# Stepwise changes to a minibinder against a Pseudomonas DUF3841 protein

The target is a DUF3841 domain-containing protein from Pseudomonas.

Target sequence: MLHWSLTFDIQKWQMEFSKNGRVKCWTLIERSTWQLLETEGVLTCPISAANDDPIFQDAYAWMKHSMASAGILAPEPGLTPWWCWVRCGENHPEPYIEDAEGLHDPVVLQLSVPAEQIVLSCFDLWHFVLNKCYVWASELDEQDFDRAMENAEEGSDAASKLQRRMQKSWSAVFELDQTAVDMGPFEAKSIQGCFWTLRLADVTAVIERDALTSHH

Starting binder: MAASIFEEFLEEKEELMEEQEEEFDEVMEEFEEEVEGSDDEEIKKARKKARKKARKVKKKYLFKFIQLLRKFSGNPIDPDHIPPFFFFLFQ

Backbone model:
């Protein structure tokens, strides 16, 4: 029975997406955060500022560990990465500011981030990491994992081995050309990025929402 | 318009969350019925069965949530610039 055990160069895709050593990407932030960046020139995100549901903390820790294994180190402890879009949708790479309803006063920053500072991942498969789900390579691999889970007793060595197998399967989020979980072809994937330091010098455009008409 | 699209997304997301909760509740109700008056061995078997069913429900709704995200363009990003939008998780 096959299982997901592939090792992948986490740095492959930021190099493939780079032009002149930089990756074009977009992040949506509050205007107040943009104003702070203008004043400070450089921002990091303290983990205390992240209002994360505790059930997702393991996934974020896993991504931080993956970034470190790619040589992309946090400049200090107690930080969480910035997130961005490298390709938001199949028909467009940039996010639409009109869709930023979760923000009070949104701004989209277009960025040019050094490739050595960013890790790219599959947006859809990232939700398997968030939800602690196995990322299978094939239907047979899925069936094998499910059978092993049925037979493993809670707290046993077998359960621990399956936990590690599941965590190893998450590296598929970085393998953008793979079809794990039948998540569609490369061209259809939404691609996100993670980096530690948001720099004013990396901002290449600022996209703001036009004033709404009075009927809105 | 963007506000209308996002409201549709939130409504569909809430509907899926409710469906998922109903299916998990069914798994837990069946488990509780099976363990009533049971010895330790029967409880262990019931727990394994419930965990298997819960994993199936979790996987089913994970796919449904991912399909919902693909349906709505311009996925929102957390304003503190951190992770993409979360889904409810049965632990």
């Amino acid at each position: 029975m096959l299982h997901w055990s592939l090792t992948f160069d986490i740095q492959k895709w930021q190099m493939e997406f780079s032009k002149n050593g930089r990756v074009k990407c977009w992040t949506l932030i509050e205007r107040s955060t943009w104003q702070l960046l203008e004043t400070e020139g450089v921002l990091t995100c303290p983990i205390s500022a992240a209002n994360d549901d505790p059930i997702f903390q393991d996934a974020y820790a896993w991504m931080k560990h993956s970034m470190a294994s790619a040589g992309i180190l946090a400049p200090e402890p107690g930080l969480t990465p910035w997130w961005c879009w490298v390709r938001c949708g199949e028909n467009h790479p940039e996010p639409y500011i009109e869709d930023a309803e979760g923000l009070h006063d949104p701004v989209v920053l277009q960025l040019s981030v050094p490739a050595e500072q960013i890790v790219l991942s599959c947006f859809d498969l990232w939700h398997f990491v968030l939800n602690k789900c196995y990322v299978w390579a094939s239907e047979l691999d899925e069936q094998d994992f499910d059978r092993a889970m049925e037979n493993a007793e809670e707290g046993s060595d077998a359960a621990s081995k399956l936990q590690r197998r599941m965590q190893k399967s998450w590296s598929a989020v970085f393998e953008l050309d793979q079809t794990a979980v039948d998540m569609g072809p490369f061209e259809a994937k939404s691609i996100q990025g993670c980096f530690w330091t948001l720099r004013l010098a990396d901002v290449t455009a600022v996209i703001e929402r036009d004033a709404l008409t009075s009927h809105h | 318009m963007a506000a209308s699209i996002f409201e549709e997304f939130l409504e569909e997301k809430e509907e899926l969350m409710e469906e998922q909760e109903e299916e998990f509740d069914e798994v837990m109700e069946e488990f509780e019925e099976e363990v009533e008056g049971s010895d330790d061995e029967e409880i262990k078997k019931a727990r394994k069965k419930a965990r298997k069913k819960a994993r199936k429900v979790k996987k089913k709704y994970l796919f449904k949530f991912i399909q919902l995200l693909r349906k709505f363009s311009g996925n929102p990003i957390d304003p503190d610039h951190i992770p993409p939008f979360f889904f409810f998780l049965f632990q």

All structures and binding outcomes here come from computed models of the complex, not from measurement.

## Step 1. Positions 2 and 6

The binder containing Ala2 to Lys and Phe6 to Trp is predicted to bind about as tightly as the starting design, which remains the reference. In helix 1, the larger ring keeps contact with target Glu101 and reaches Gly102, while position 2 stays unengaged. The pose shifts, and binder Ile66 and Arg70 lose target Met183, perhaps offsetting any gain.

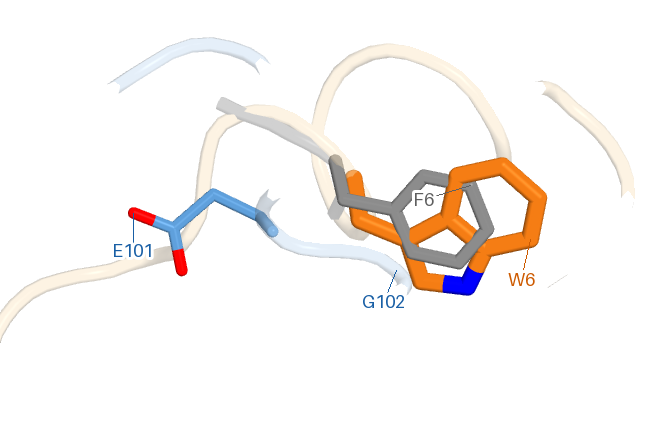
Phe6 (gray) to Trp (orange) beside target Glu101 and Gly102 (blue), with the old binder superposed on the new pose. These views use one predicted model apiece and draw its polar contacts as dashes; the text follows the consensus of the predictions, so the two can differ.

## Step 2. Positions 82 and 87

With Ile82 to Leu and Phe87 to Glu, the binder is predicted to perform like the reference, which is retained. Neither loop residue offers much to lose: position 82 has no stable contact before or after, and Phe87 only grazes target Phe56 and Asn131.

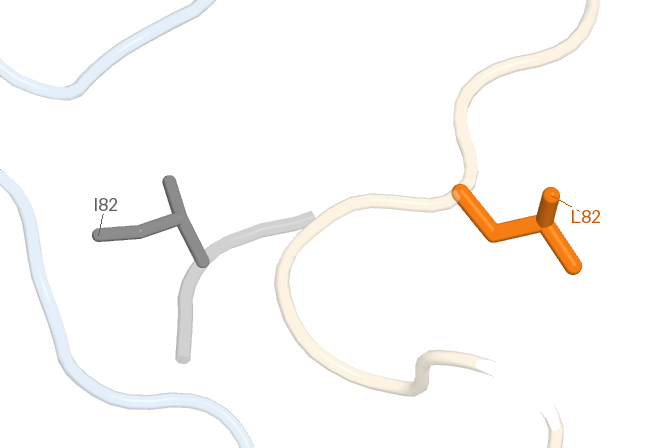
Ile82 to Leu, with the old binder superposed on the new pose and no target residue near enough to draw.

## Step 3. Positions 51, 70, 82 and 89

Carrying Arg51 to Lys, Arg70 to Tyr, Ile82 to Phe and Leu89 to Val, the binder underperforms the reference in predicted binding and is set aside. In helix 2, Arg70 forms a salt bridge with target Asp124 and a hydrogen bond to the Met183 backbone; neutral tyrosine hydrogen-bonds to Asp124 instead. Binder position 51 loses its salt bridge to target Glu154, and binder Ile66 loses packing, so no single change can be blamed.

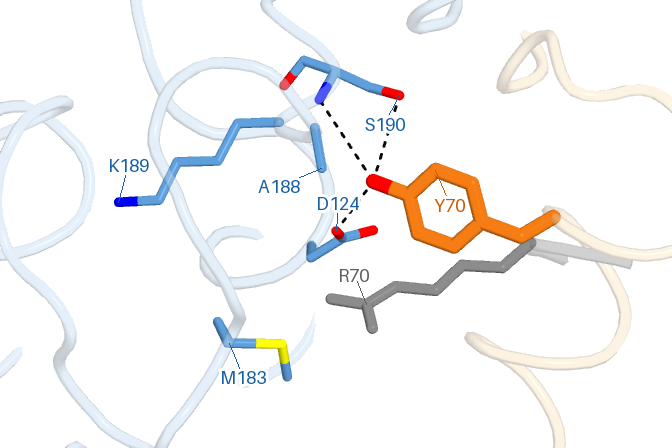
Arg70 to Tyr, with target Asp124, Met183 and Ser190.

## Step 4. Positions 52, 66 and 73

The sequence containing Lys52 to Gln, Ile66 to Gly and Ser73 to Met is predicted to bind far more loosely and is dropped. It cannot be placed reliably on the target. In the reference, Ile66 rests against target Asp124, His127, Phe128 and Met183. Glycine removes that side chain and tends to destabilize helices, making it a likely cause, although binder Lys52 also gives up the charge that pairs with target Glu150.

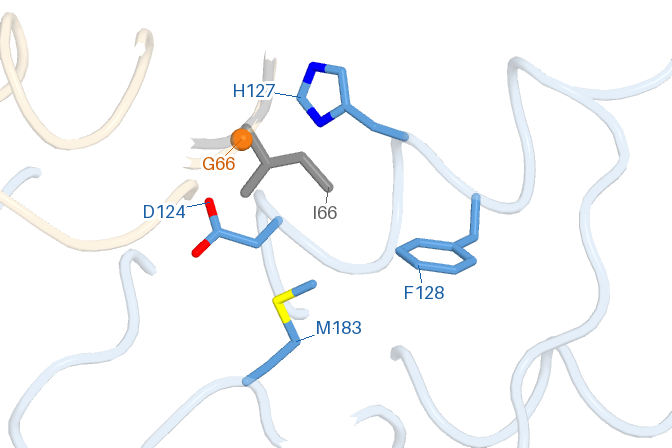
Ile66 to Gly, superposed on the earlier pose, with target Asp124, His127, Phe128 and Met183.

## Step 5. Positions 51, 55 and 87

With Arg51 to Lys, Arg55 to Lys and Phe87 to Tyr, the binder is expected to underperform the reference, which stands. Lys51 loses target Glu154, Lys55 trades packing against target Met149 for a salt bridge with Asp146, and Tyr87 merely brushes target Asp53 and Ile55. Conserving charge does not conserve contacts, possibly because lysine lacks arginine's reach.

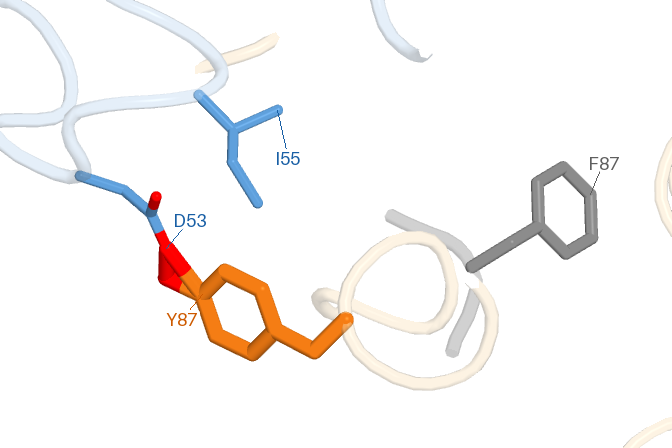
Phe87 to Tyr near target Asp53 and Ile55, with the old binder superposed on the new pose.

## Step 6. Positions 70 and 81

Carrying Arg70 to Val and His81 to Trp, the binder falls below the reference in computed binding and is not kept. Short, uncharged valine scarcely reaches target Asp124, and Trp81 only skims target Asp99. The shifted pose brings the binder's loop against target Trp83, Trp85 and Phe123, apparently without making up for arginine's polar bonds.

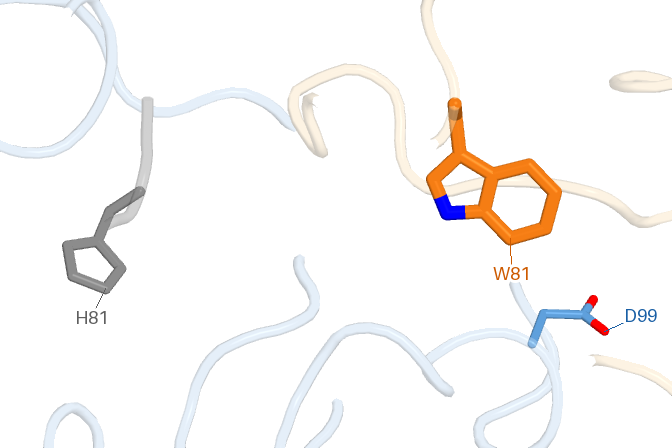
His81 to Trp near target Asp99, with the old binder superposed on the new pose.

## Step 7. Positions 2, 6, 58 and 63

The sequence containing Ala2 to Leu, Phe6 to Ile, Lys58 to Gln and Phe63 to Asp is predicted to bind far more loosely and is discarded. No dependable complex emerges. In the reference, Phe63 of helix 2 lies against target Trp136, Val181 and Met183. A carboxylate should suit this hydrophobic patch poorly, though the other changes may contribute.

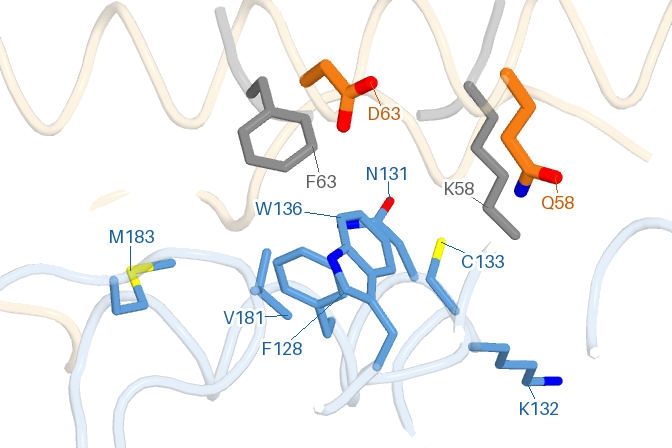
Lys58 to Gln and Phe63 to Asp, with target Asn131, Cys133, Trp136, Val181 and Met183.

## Step 8. Positions 6 and 86

With Phe6 to Tyr and Phe86 to Asp, the binder is predicted to outperform the reference and replaces it. Tyr6 meets target Glu101 and Gly102, as tryptophan does without net benefit in step 1, and position 86 remains unengaged. These local contacts do not explain the gain. It may reflect the shifted pose, in which binder Phe63 reaches target Phe128 and helix 2 adds hydrogen bonds to target Asn151 and the Asp146 backbone.

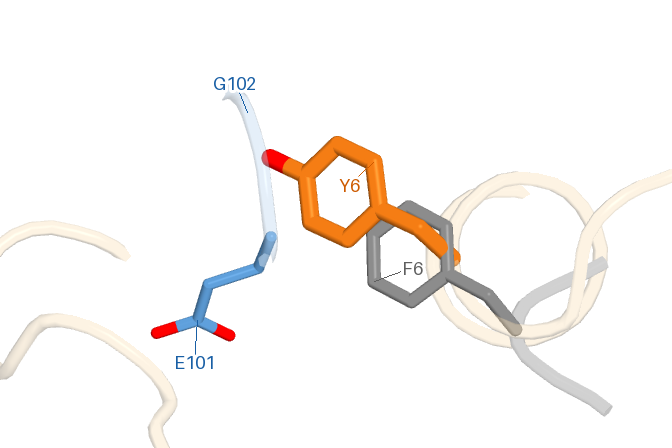
Phe6 to Tyr, with target Glu101 and Gly102.

## Step 9. Positions 73, 77 and 80

Carrying Ser73 to Pro, Ile77 to Met and Asp80 to Gln, the binder improves in predicted binding and becomes the reference. None of the old loop residues holds a stable contact. Now Pro73 rests on target Cys88 and Met77 on target Trp82 and Trp83, while Gln80 stays free. Proline may stiffen the loop while flexible methionine adapts to the aromatic surface, but their effects are not separated.

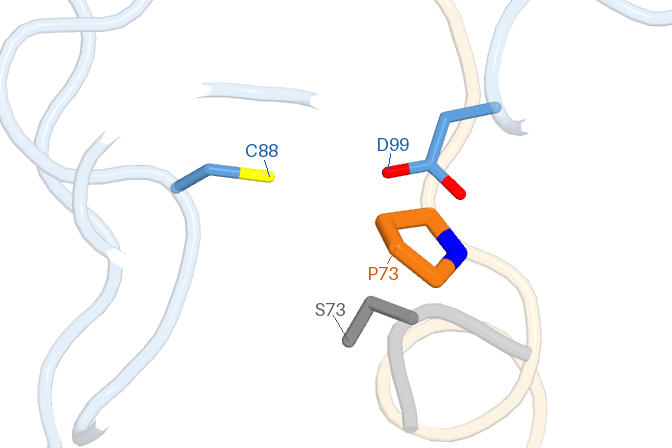
Ser73 to Pro near target Cys88 and Asp99, with the old binder superposed on the new pose.

## Step 10. Positions 58 and 70

The sequence containing Lys58 to Gln and Arg70 to His binds with about the same predicted tightness, so the reference stays. In helix 2, Gln58 preserves the hydrogen bond to the backbone of target Asn131. His70 hydrogen-bonds to target Asp124 and lies against it, suggesting that the salt bridge is not indispensable.

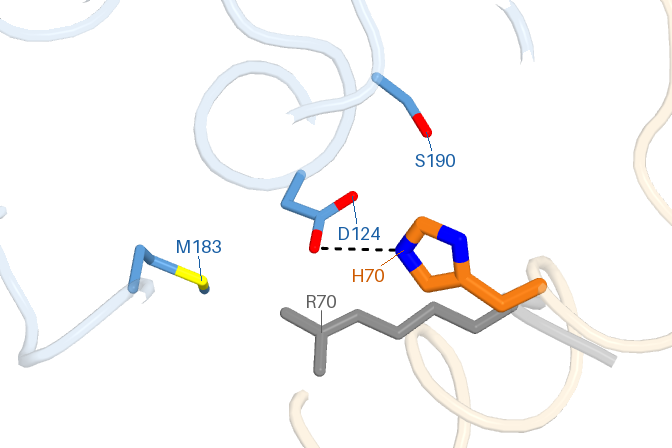
Arg70 to His, with target Asp124, Met183 and Ser190.

## Step 11. Positions 62, 66 and 69

With Leu62 to Asn, Ile66 to Trp and Leu69 to Met, the binder is predicted to fall far below the reference and is rejected. Along helix 2, positions 62 and 66 lose target Phe128, and positions 62 and 69 lose target His127. New hydrogen bonds to target Asn131 and Asp124 seem a poor exchange for closely fitting aliphatic side chains.

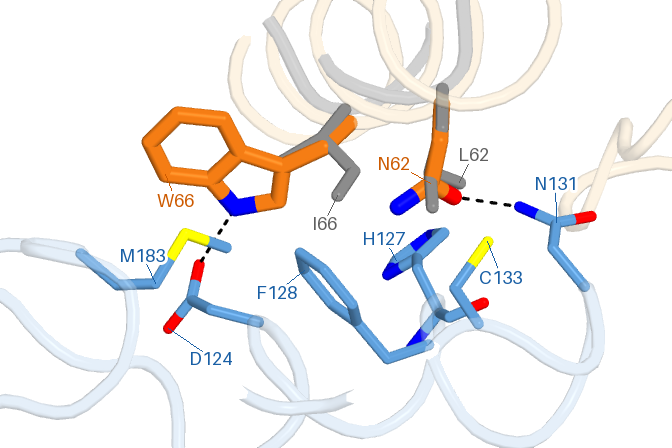
Leu62 to Asn and Ile66 to Trp, with target Asp124, His127, Phe128 and Asn131.

## Step 12. Positions 5, 28, 51 and 83

Carrying Ile5 to Arg, Met28 to Lys, Arg51 to Leu and Pro83 to Leu, the binder surpasses the reference in modelled binding and takes its place. In helix 1, Ile5 only grazes target Glu101, whereas arginine forms a salt bridge with target Asp99, a plausible source of the gain. Lys28 and Leu83 make no lasting contact. Leu51 gives up the salt bridge to target Glu154, so Arg51 appears dispensable here.

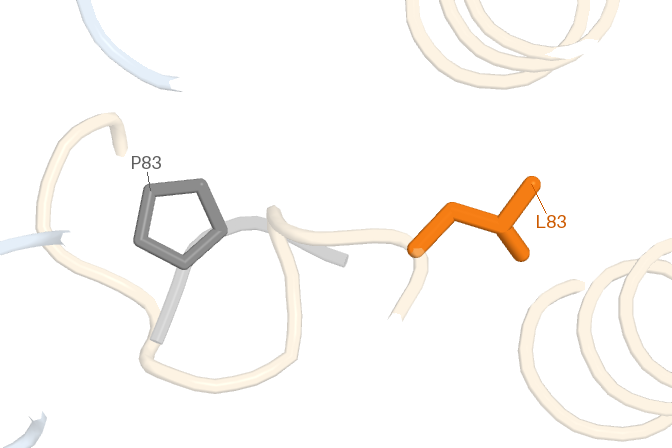
Pro83 to Leu, with the old binder superposed on the new pose and no target residue near enough to draw.

## Step 13. Positions 70 and 74

The sequence containing Arg70 to Lys and Gly74 to His is predicted to bind more loosely and is not retained. Lys70 keeps the salt bridge with target Asp124 but loses the Met183 backbone. His74 preserves the loop's backbone hydrogen bond to target Trp85 and adds contact with Asp99, yet binder Pro73 leaves that tryptophan. Losing either arginine's hydrogen bonding or glycine's flexibility could be responsible.

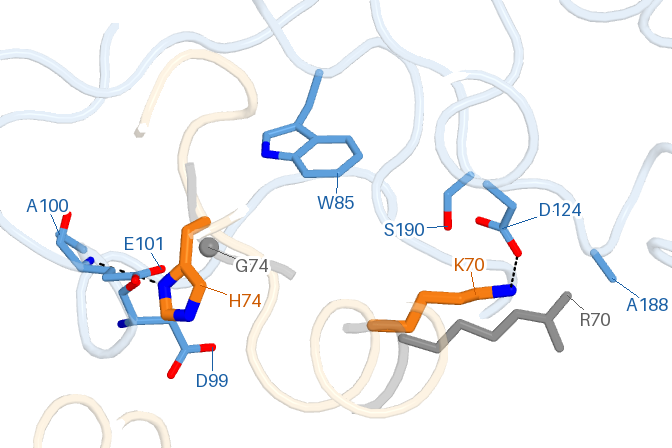
Gly74 to His and Arg70 to Lys, with target Trp85, Asp99 and Asp124.

## Step 14. Positions 79 and 84

With Pro79 to Val and Pro84 to Ile, the binder is expected to underperform the reference, which is kept. The loop prolines make little or no contact, whereas Val79 meets target Glu101 and Ile84 meets target Asn131. However, binder Ile82 loses target Phe56. The prolines may be worth more in shaping the loop than the added contacts are.

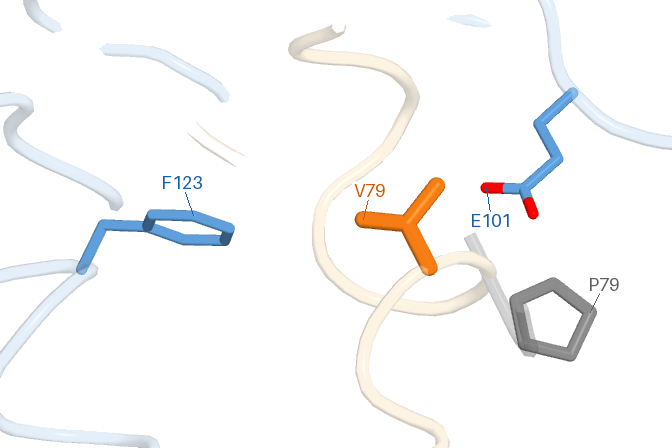
Pro79 to Val near target Glu101 and Phe123, with the old binder superposed on the new pose.

## Step 15. Positions 63 and 81

Carrying Phe63 to Leu and His81 to Glu, the binder trails the reference in predicted binding and is set aside. Leucine keeps target Phe128 but loses Trp136, Val181 and Met183, suggesting that it is too small to span this patch. In the loop, Glu81 also loses histidine's light contacts with target Phe56, Phe123, His127 and Leu130.

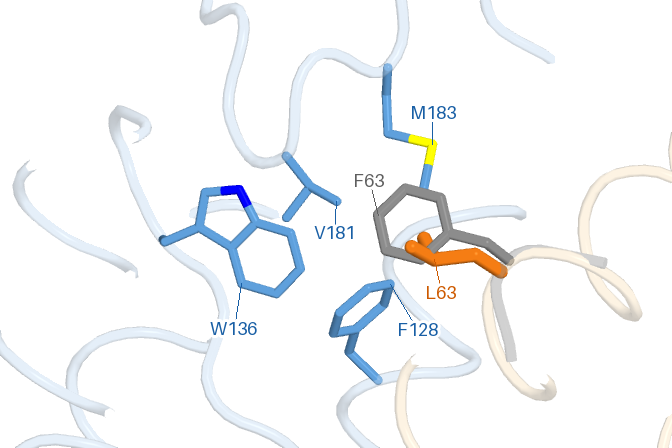
Phe63 to Leu, with target Phe128, Trp136, Val181 and Met183.

## What the predictions favor

The best design comes from step 12, includes the changes of steps 8 and 9, and is predicted to bind far better than the start.

Final binder: MAASRYEEFLEEKEELMEEQEEEFDEVKEEFEEEVEGSDDEEIKKARKKALKKARKVKKKYLFKFIQLLRKFPGNPMDPQHILPFDFFLFQ

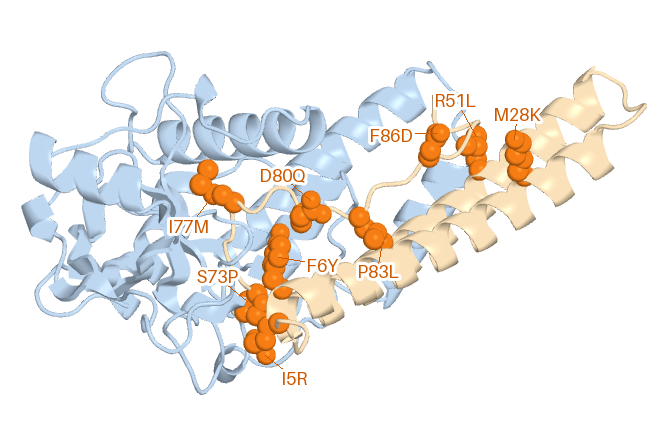
The final complex, with the target pale blue, the binder pale orange and side chains that differ from the start as orange spheres.

The predictions favor a hydrophobic face on binder helix 2: aliphatic Leu62, Ile66 and Leu69 around target His127 and Phe128, and aromatic Phe63 against target Trp136, Val181 and Met183. Basic residues flank it, with Lys52 meeting target Glu150, Lys59 meeting target Glu142 and Asp146, and Arg70 meeting target Asp124, where histidine also appears tolerated.

The favored designs extend this interface with Arg5 and Tyr6 near target Asp99 and Glu101, and with nonpolar Pro73 and Met77 along target Trp83, Trp85 and Cys88. Because changes come in groups, individual contributions remain inferences. Within that limit, the predictions argue against polar, much smaller or much bulkier residues on the hydrophobic face, and for caution in replacing binder Arg70, Gly74, Pro79 or Pro84, even when new contacts appear.